# Varying a nanobody against a GIY-YIG nuclease family protein

Target, a GIY-YIG nuclease family protein from Actinomycetaceae (possibly one domain): MTYSDSTSLGQMNLKYLRFNVSQLKSISALIPERRRGIYILQFFNGEFYVGQAQNVVTRFAQHRHSHTNHHEAWDDIEKLWFMPVPQDLDLTRIENSEIRRFRESGKPLRNRALN

Starting binder, a 120-residue nanobody: QVQLQESGGGLVQAGGSLRLSCAASGSISNVISRGWYRQAPGKQRELVAAIVNDDLRNYANSVKGRFTISRDNAANTVYLQMNSLKPEDTAVYYCNVYRYTGRYNSASYWGQGTQVTVSS

Co-folded model of the target and the binder:
Amino acid sequence: MTYSDSTSLGQMNLKYLRFNVSQLKSISALIPERRRGIYILQFFNGEFYVGQAQNVVTRFAQHRHSHTNHHEAWDDIEKLWFMPVPQDLDLTRIENSEIRRFRESGKPLRNRALN
Amino acid sequence: QVQLQESGGGLVQAGGSLRLSCAASGSISNVISRGWYRQAPGKQRELVAAIVNDDLRNYANSVKGRFTISRDNAANTVYLQMNSLKPEDTAVYYCNVYRYTGRYNSASYWGQGTQVTVSS
Repeated sequence: MTYSDSTSLGQMNLKYLRFNVSQLKSISALIPERRRGIYILQFFNGEFYVGQAQNVVTRFAQHRHSHTNHHEAWDDIEKLWFMPVPQDLDLTRIENSEIRRFRESGKPLRNRALN
Repeated sequence: QVQLQESGGGLVQAGGSLRLSCAASGSISNVISRGWYRQAPGKQRELVAAIVNDDLRNYANSVKGRFTISRDNAANTVYLQMNSLKPEDTAVYYCNVYRYTGRYNSASYWGQGTQVTVSS
């Protein structure tokens, strides 16, 4: 099940904030606080990548400059999504659960087993 | 703006069970996570269990298999079923809601706490 199916009633975008790639130059002003959480990269070809960050502003900057991680190539990214997560919650567990949710919903992920 | 009220605490013998409830008053929307924390005397407050994204459950290792978190969104209520209670579970249990408060802002809201005491 995708998170879009459960959000048809108007409250659903409360879980992830959406950003176009053009907004990254101002993202520090858009997310001045609460930068810890789960992010999603949405690619033009319909694939997704799910990641975690202690600071998403720094993480998006790394993706912007990443020429060594072809799963996350900047030119392929259409949208970025971010959900802030409280400090006490385990990001790795939440990230793994989100990866599973995307796979079970049939969404193609670039989170391949390089683990 | 959001007020949380815990209930269901009390005194119970080791091995027993309790069910905590946390009801939210007022309109509660744009929720990222709901959860339970606890604080024993002389210790820092710690996560017990949380529901993130309405479905993703996160438990402290010390309570896995014994505690179950659940929600009733229509009633604006989150529950904690606590089974196989141990004296180490003695603490004040706090309800927490983490939500968006504006387009890019978020905040935690806390209840006043409910005492759970597990006697040996």

The modelled site combined a nonpolar stretch of target strand and loop, M83 to P86, with nearby L89 and helical I94. Charged target residues, including K15, R34 and E98, lay around it. Residues are numbered sequentially along each chain, not by an antibody scheme.

All structures and binding effects here were computed, not measured.

## Y100F/S106K

The Y100F/S106K variant was predicted to engage the target far less strongly than the starting design, and had no reliable pose. In CDR3, Y100 had rested against target K15, L17 and P84 and hydrogen-bonded to the K15 backbone, while the S106 backbone bonded to target R34. Removing the tyrosine hydroxyl or placing lysine near an arginine could each have been costly.

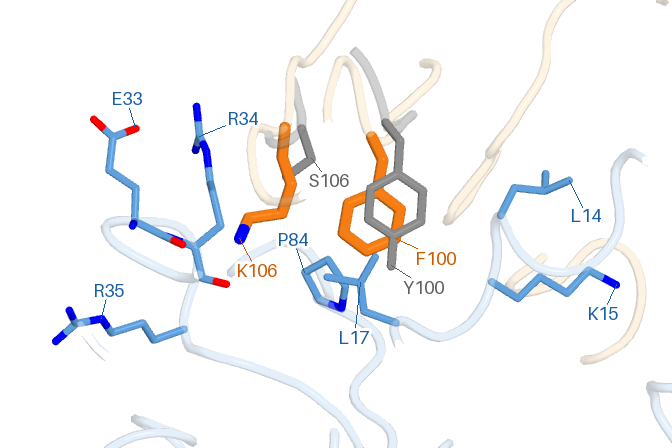
Y100F/S106K overlaid on the earlier pose near target K15, L17 and R34, with old side chains gray, new ones orange and target residues blue. In every panel, a dashed line is a polar contact in that particular model; the text counts only contacts that most of the models share.

## L56R/Y100R

L56R/Y100R greatly weakened predicted binding. L56, in CDR2, had lain against target I94 and S97. Both mutations put a flexible, charged side chain on a largely nonpolar contact, which may explain why no dependable pose emerged.

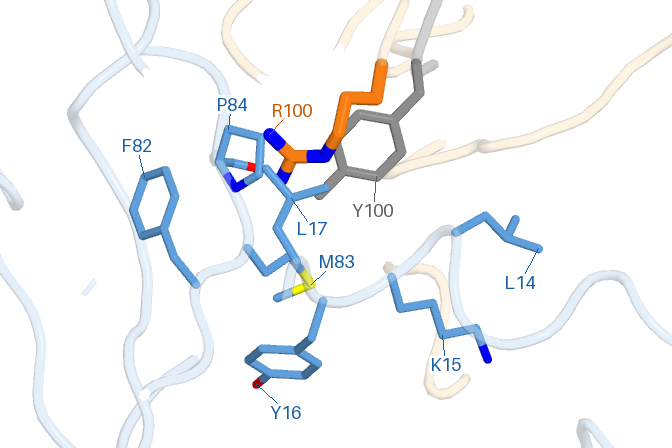
Y100R overlaid on the earlier pose near target K15, L17 and P84.

## S29Q/D54E/Y98R

For S29Q/D54E/Y98R, computed binding deteriorated sharply, leaving the pose uncertain. Binder S29 had made no lasting contact, D54 had touched target K15, and Y98 had covered target P84, V85 and P86. Aromatic rings stack well on prolines, so arginine at 98 was a plausible, though unproven, culprit.

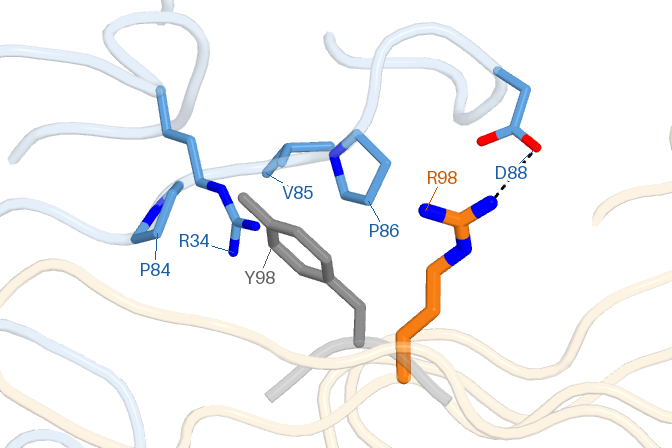
Y98R beside target P84, V85 and P86.

## Y98F/S106V

The Y98F/S106V variant was predicted to bind more strongly than the starting design, and became the best design so far. F98 kept the contacts with target P84, V85 and P86, suggesting that the ring mattered more than the hydroxyl. V106 traded a backbone hydrogen bond to target R34 for packing against R34 and P84. This extra nonpolar contact may have helped, although neither mutation was tried alone.

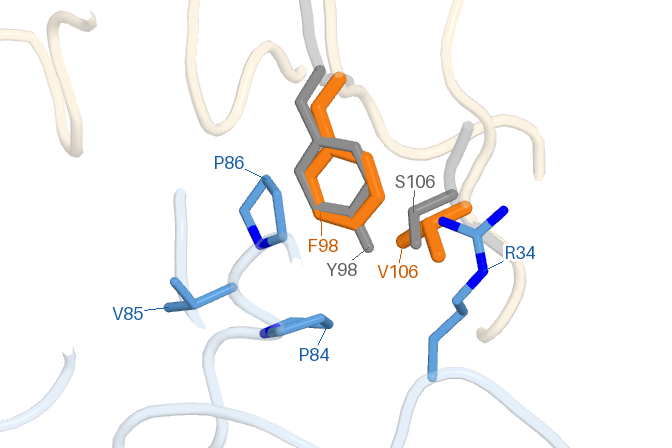
Y98F/S106V beside target R34, P84, V85 and P86.

## I32M/S33E/R103S

In the model, I32M/S33E/R103S severely weakened binding, and no convincing pose remained. In CDR1, I32 had sat on target M83 and P84, while S33 had grazed target P86 and L89. Binder R103 had only brushed the target. A floppier side chain at 32 or a charge beside the nonpolar patch could have been responsible.

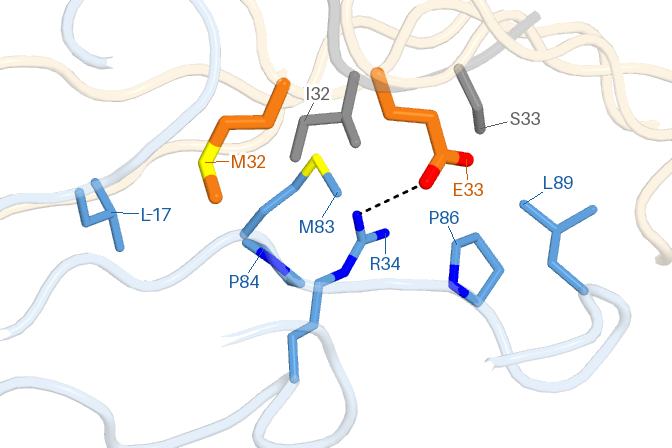
I32M/S33E near target M83, P84, P86 and L89.

## R34M/V52I/S108D

For R34M/V52I/S108D, predicted binding improved, and all three mutations were carried forward. Binder position 34 made no stable contact before or after. V52 had by then touched only target I94, whereas isoleucine, one carbon larger, also reached M83, V85 and L89. At 108 in CDR3, aspartate turned a glancing contact with target R34 into a salt bridge. Both fuller packing and charge pairing could have contributed.

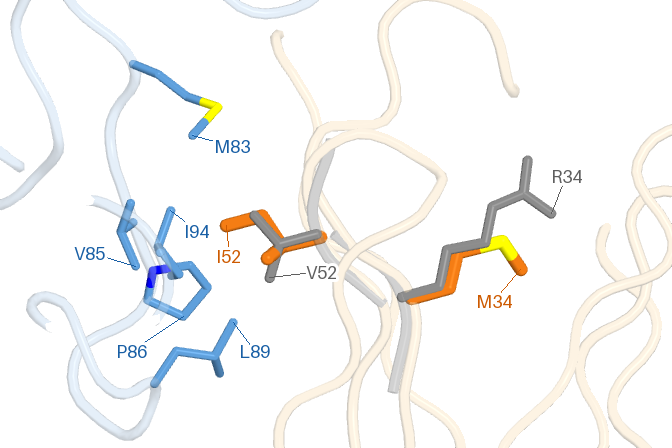
V52I/R34M with target M83, V85, L89 and I94.

## A50L/V106Y

The A50L/V106Y variant was expected to engage the target much more weakly than the best design so far, and could not be placed reliably. Binder A50 had fitted against target L89, and V106 against target R34 and P84. Both replacements were considerably larger, so crowding was a reasonable explanation.

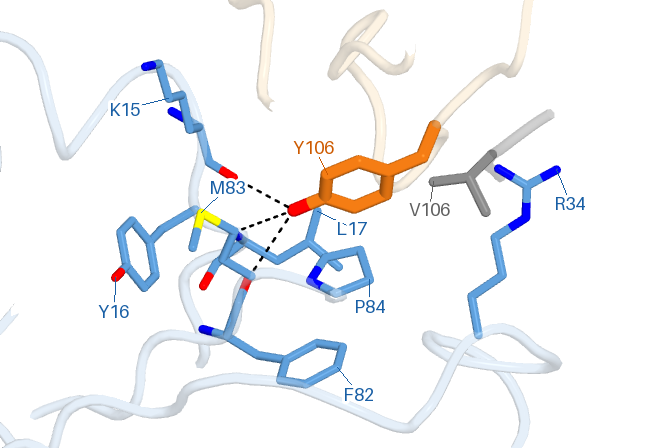
V106Y near target R34, M83 and P84.

## I32L/I52F

I32L/I52F sharply reduced modelled binding and left no trustworthy pose. Both binder isoleucines had touched target M83, with I52 also meeting V85, L89 and I94. Leucine branches differently and phenylalanine adds a rigid ring, so this surface apparently depended on shape as well as hydrophobicity.

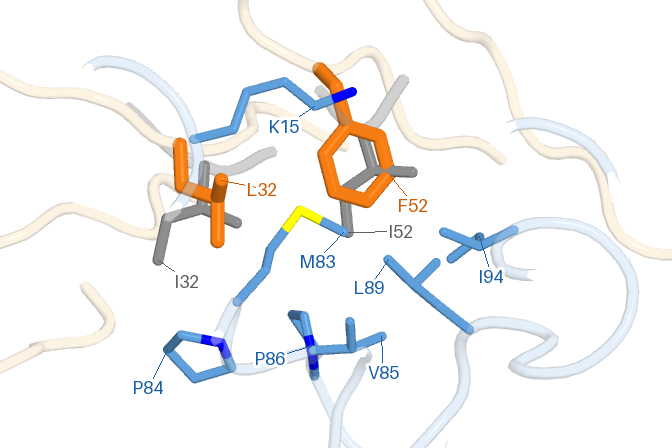
I52F/I32L near target M83, P84, L89 and I94.

## Y100N/D108K

For Y100N/D108K, predicted binding fell steeply. N100 only skimmed target K15 and L17, losing the tyrosine's packing and hydrogen bond. K108 could not pair with target R34 and merely grazed P86. Binder A50 also lost target L89, and I52 lost M83 and V85. A new hydrogen bond from framework Y37 to target D88 evidently did not compensate.

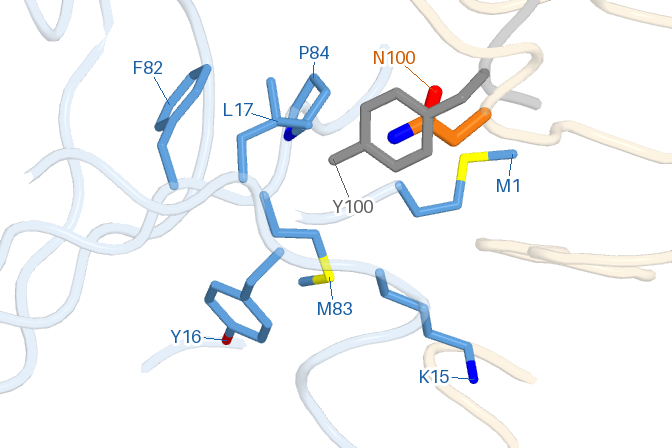
Y100N beside target K15, L17 and P84.

## N53E/N58H/F98L

The N53E/N58H/F98L variant was predicted to bind far less strongly than the best design so far, with no credible pose. In CDR2, N53 had touched target K15 and M83 and hydrogen-bonded to E98, while N58 had touched target L89 and bonded to the D90 backbone. Glutamate at 53 risked repelling target E98, and leucine at 98 removed the ring from the target's prolines. Their separate effects remained unknown.

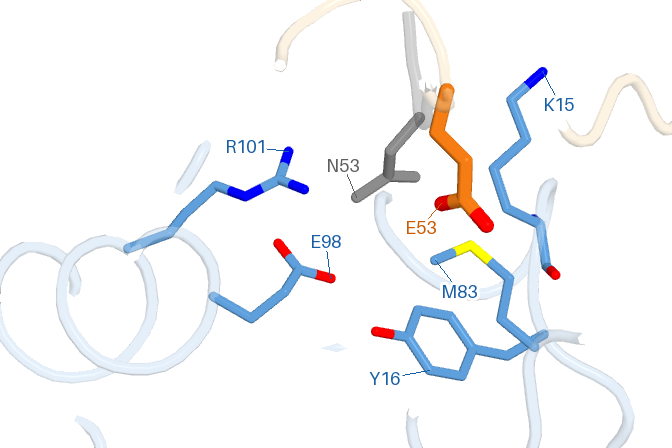
N53E overlaid on the earlier pose near target K15, M83 and E98.

## N53K/F98P

N53K/F98P greatly weakened computed binding, and the pose was unresolved. Lysine at 53 might have paired with target E98, but would also have approached target K15. Proline at 98 removed the aromatic contact with target P84 to P86 and may have distorted the binder's backbone.

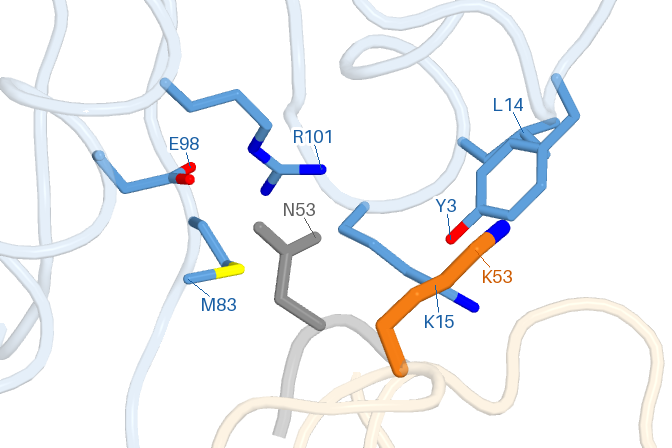
N53K overlaid on the earlier pose near target K15, E98 and R101.

## A50I/N53D

For A50I/N53D, modelled binding deteriorated markedly, without a dependable pose. Isoleucine added bulk where alanine had met target L89, as leucine had earlier. Aspartate kept the size of N53 but replaced its hydrogen-bond-donating amide with a negative charge near target E98. Either could have disrupted the fit.

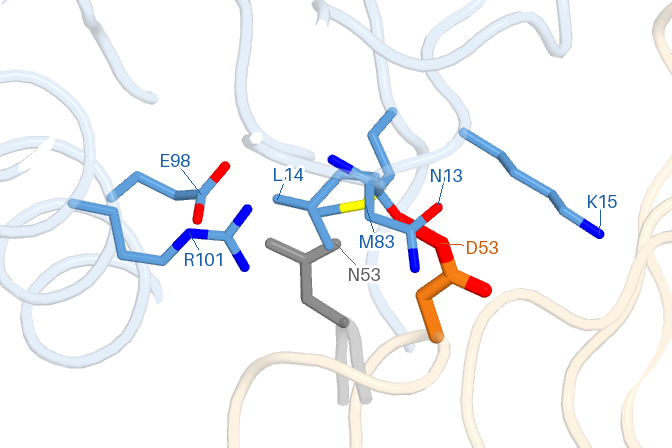
N53D near target K15, M83 and E98.

## N53G/R103D

The N53G/R103D variant was predicted to engage the target more strongly, and became the best design so far. G53 gave up the asparagine's contacts and just brushed target N13 and L14. D103 made no persistent contact, where arginine had grazed target L17 and Q23. The backbone of binder R57 gained a hydrogen bond to target R93, but I52 lost target M83 and V85, and binder D54 lost a salt bridge to target K15.

These contacts did not readily explain the gain. Glycine may have let CDR2 settle differently, or the charge reversal at 103 may have suited a target rich in basic residues.

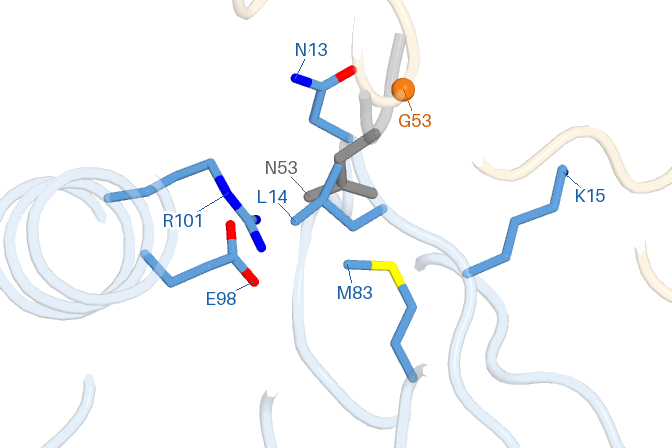
N53G near target N13, L14, K15 and E98.

## I52V/Y100F

I52V/Y100F weakened predicted binding. V52 kept target I94 but no longer reached L89. F100 preserved the packing against target Y3, K15, L17 and P84 but lost the hydrogen bond to the K15 backbone. Each mutation thus removed one interaction. The decline was milder than with Y100F/S106K, hinting that lysine had contributed there, although the surrounding designs differed.

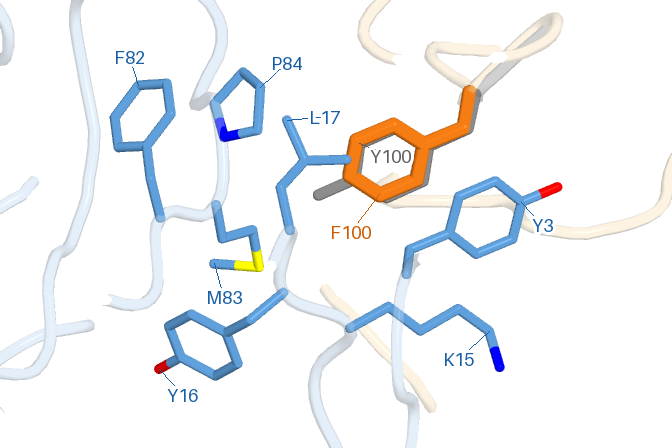
Y100F beside target Y3, K15, L17 and P84.

## N30S/D54E

For N30S/D54E, computed binding remained about the same, and the mutations were not kept. In CDR1, serine touched target Y3 as asparagine had. The longer E54 settled against target N13, which aspartate had only grazed, and binder Y37 gained a hydrogen bond to target D88. This tolerance suggested that D54E was not the main problem in S29Q/D54E/Y98R.

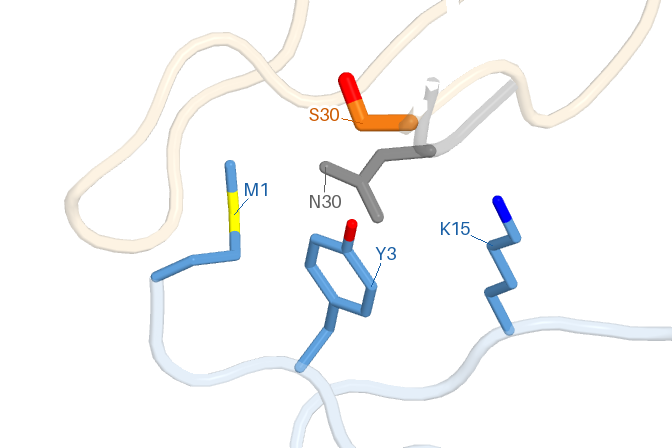
N30S near target M1, Y3 and K15.

## Y100N/D108R

The Y100N/D108R variant was expected to bind far more weakly than the best design so far, and lacked a reliable pose. Asparagine again removed the ring lying on target K15, L17 and P84, while arginine put a like charge in place of the salt-bridge partner of target R34. Because Y100N accompanied both charge reversals at 108, the two positions could not be judged separately.

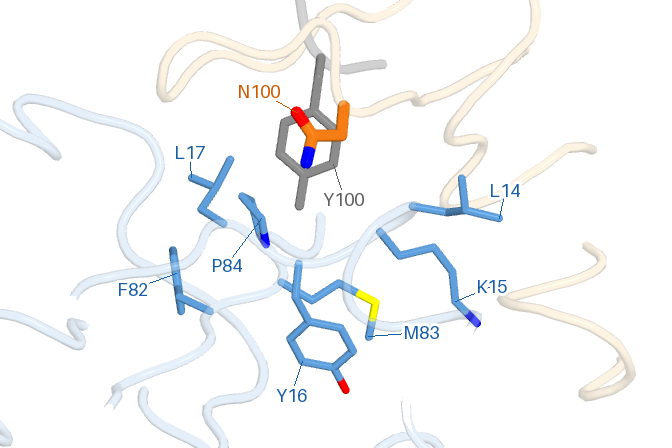
Y100N near target K15, L17 and P84.

## N30Y/N58Y

N30Y/N58Y reduced modelled binding. Y30 reached target M1 as well as Y3. Y58 lay against target L89, D90 and R93, but lost the asparagine's hydrogen bond to the D90 backbone. Binder Y37 bonded to target D88, while binder K64 came close to the like-charged target R93. The lost bond and this repulsion may have outweighed the added packing.

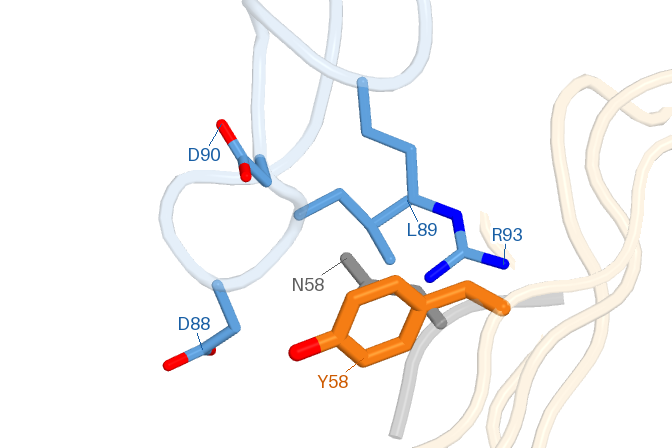
N58Y beside target D88, L89, D90 and R93.

## What the predictions favor at this site

The best design overall carried R34M/V52I/N53G/Y98F/R103D/S106V/S108D. It was predicted to bind far better than the starting design, with a confidently modelled interface.

Final sequence: QVQLQESGGGLVQAGGSLRLSCAASGSISNVISMGWYRQAPGKQRELVAAIIGDDLRNYANSVKGRFTISRDNAANTVYLQMNSLKPEDTAVYYCNVFRYTGDYNVADYWGQGTQVTVSS

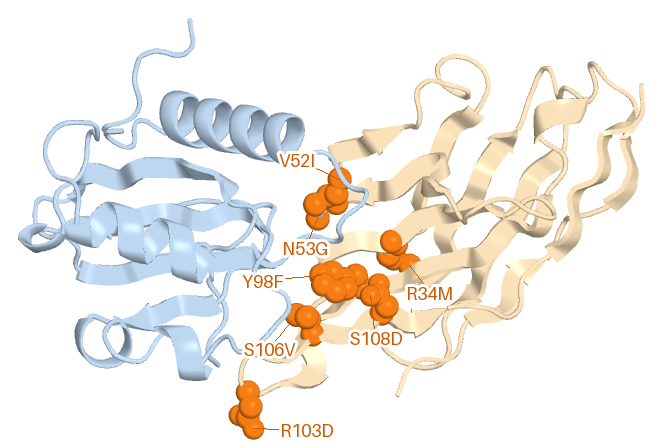
The final complex, with the target pale blue, the binder pale orange and side chains that differ from the start as orange spheres.

In CDR3, the predictions favored an aromatic ring at 98 over target P84 to P86, and tyrosine at 100 for both packing and a hydrogen bond to the target K15 backbone. Compact V106 and acidic D108 suited target R34. Binder Y104, never varied, lay against target T2, L17, F19 and L30 and bonded to Q23.

The target surface formed by M83, L89 and I94 appeared to prefer closely fitted aliphatic side chains: binder I32, A50, I52 and L56. Framework Y37 and L47 supported them near target D88, and binder N58 bonded to the target D90 backbone. Glycine at 53 and aspartate at 103 were favored as a pair, for unclear reasons.

Since mutations always came in groups, the cautions are inferences. The predictions argued against extra bulk at 50 or 106, a ring at 52, loss of the rings at 98 or 100, a charge at 53, and positive side chains facing target R34.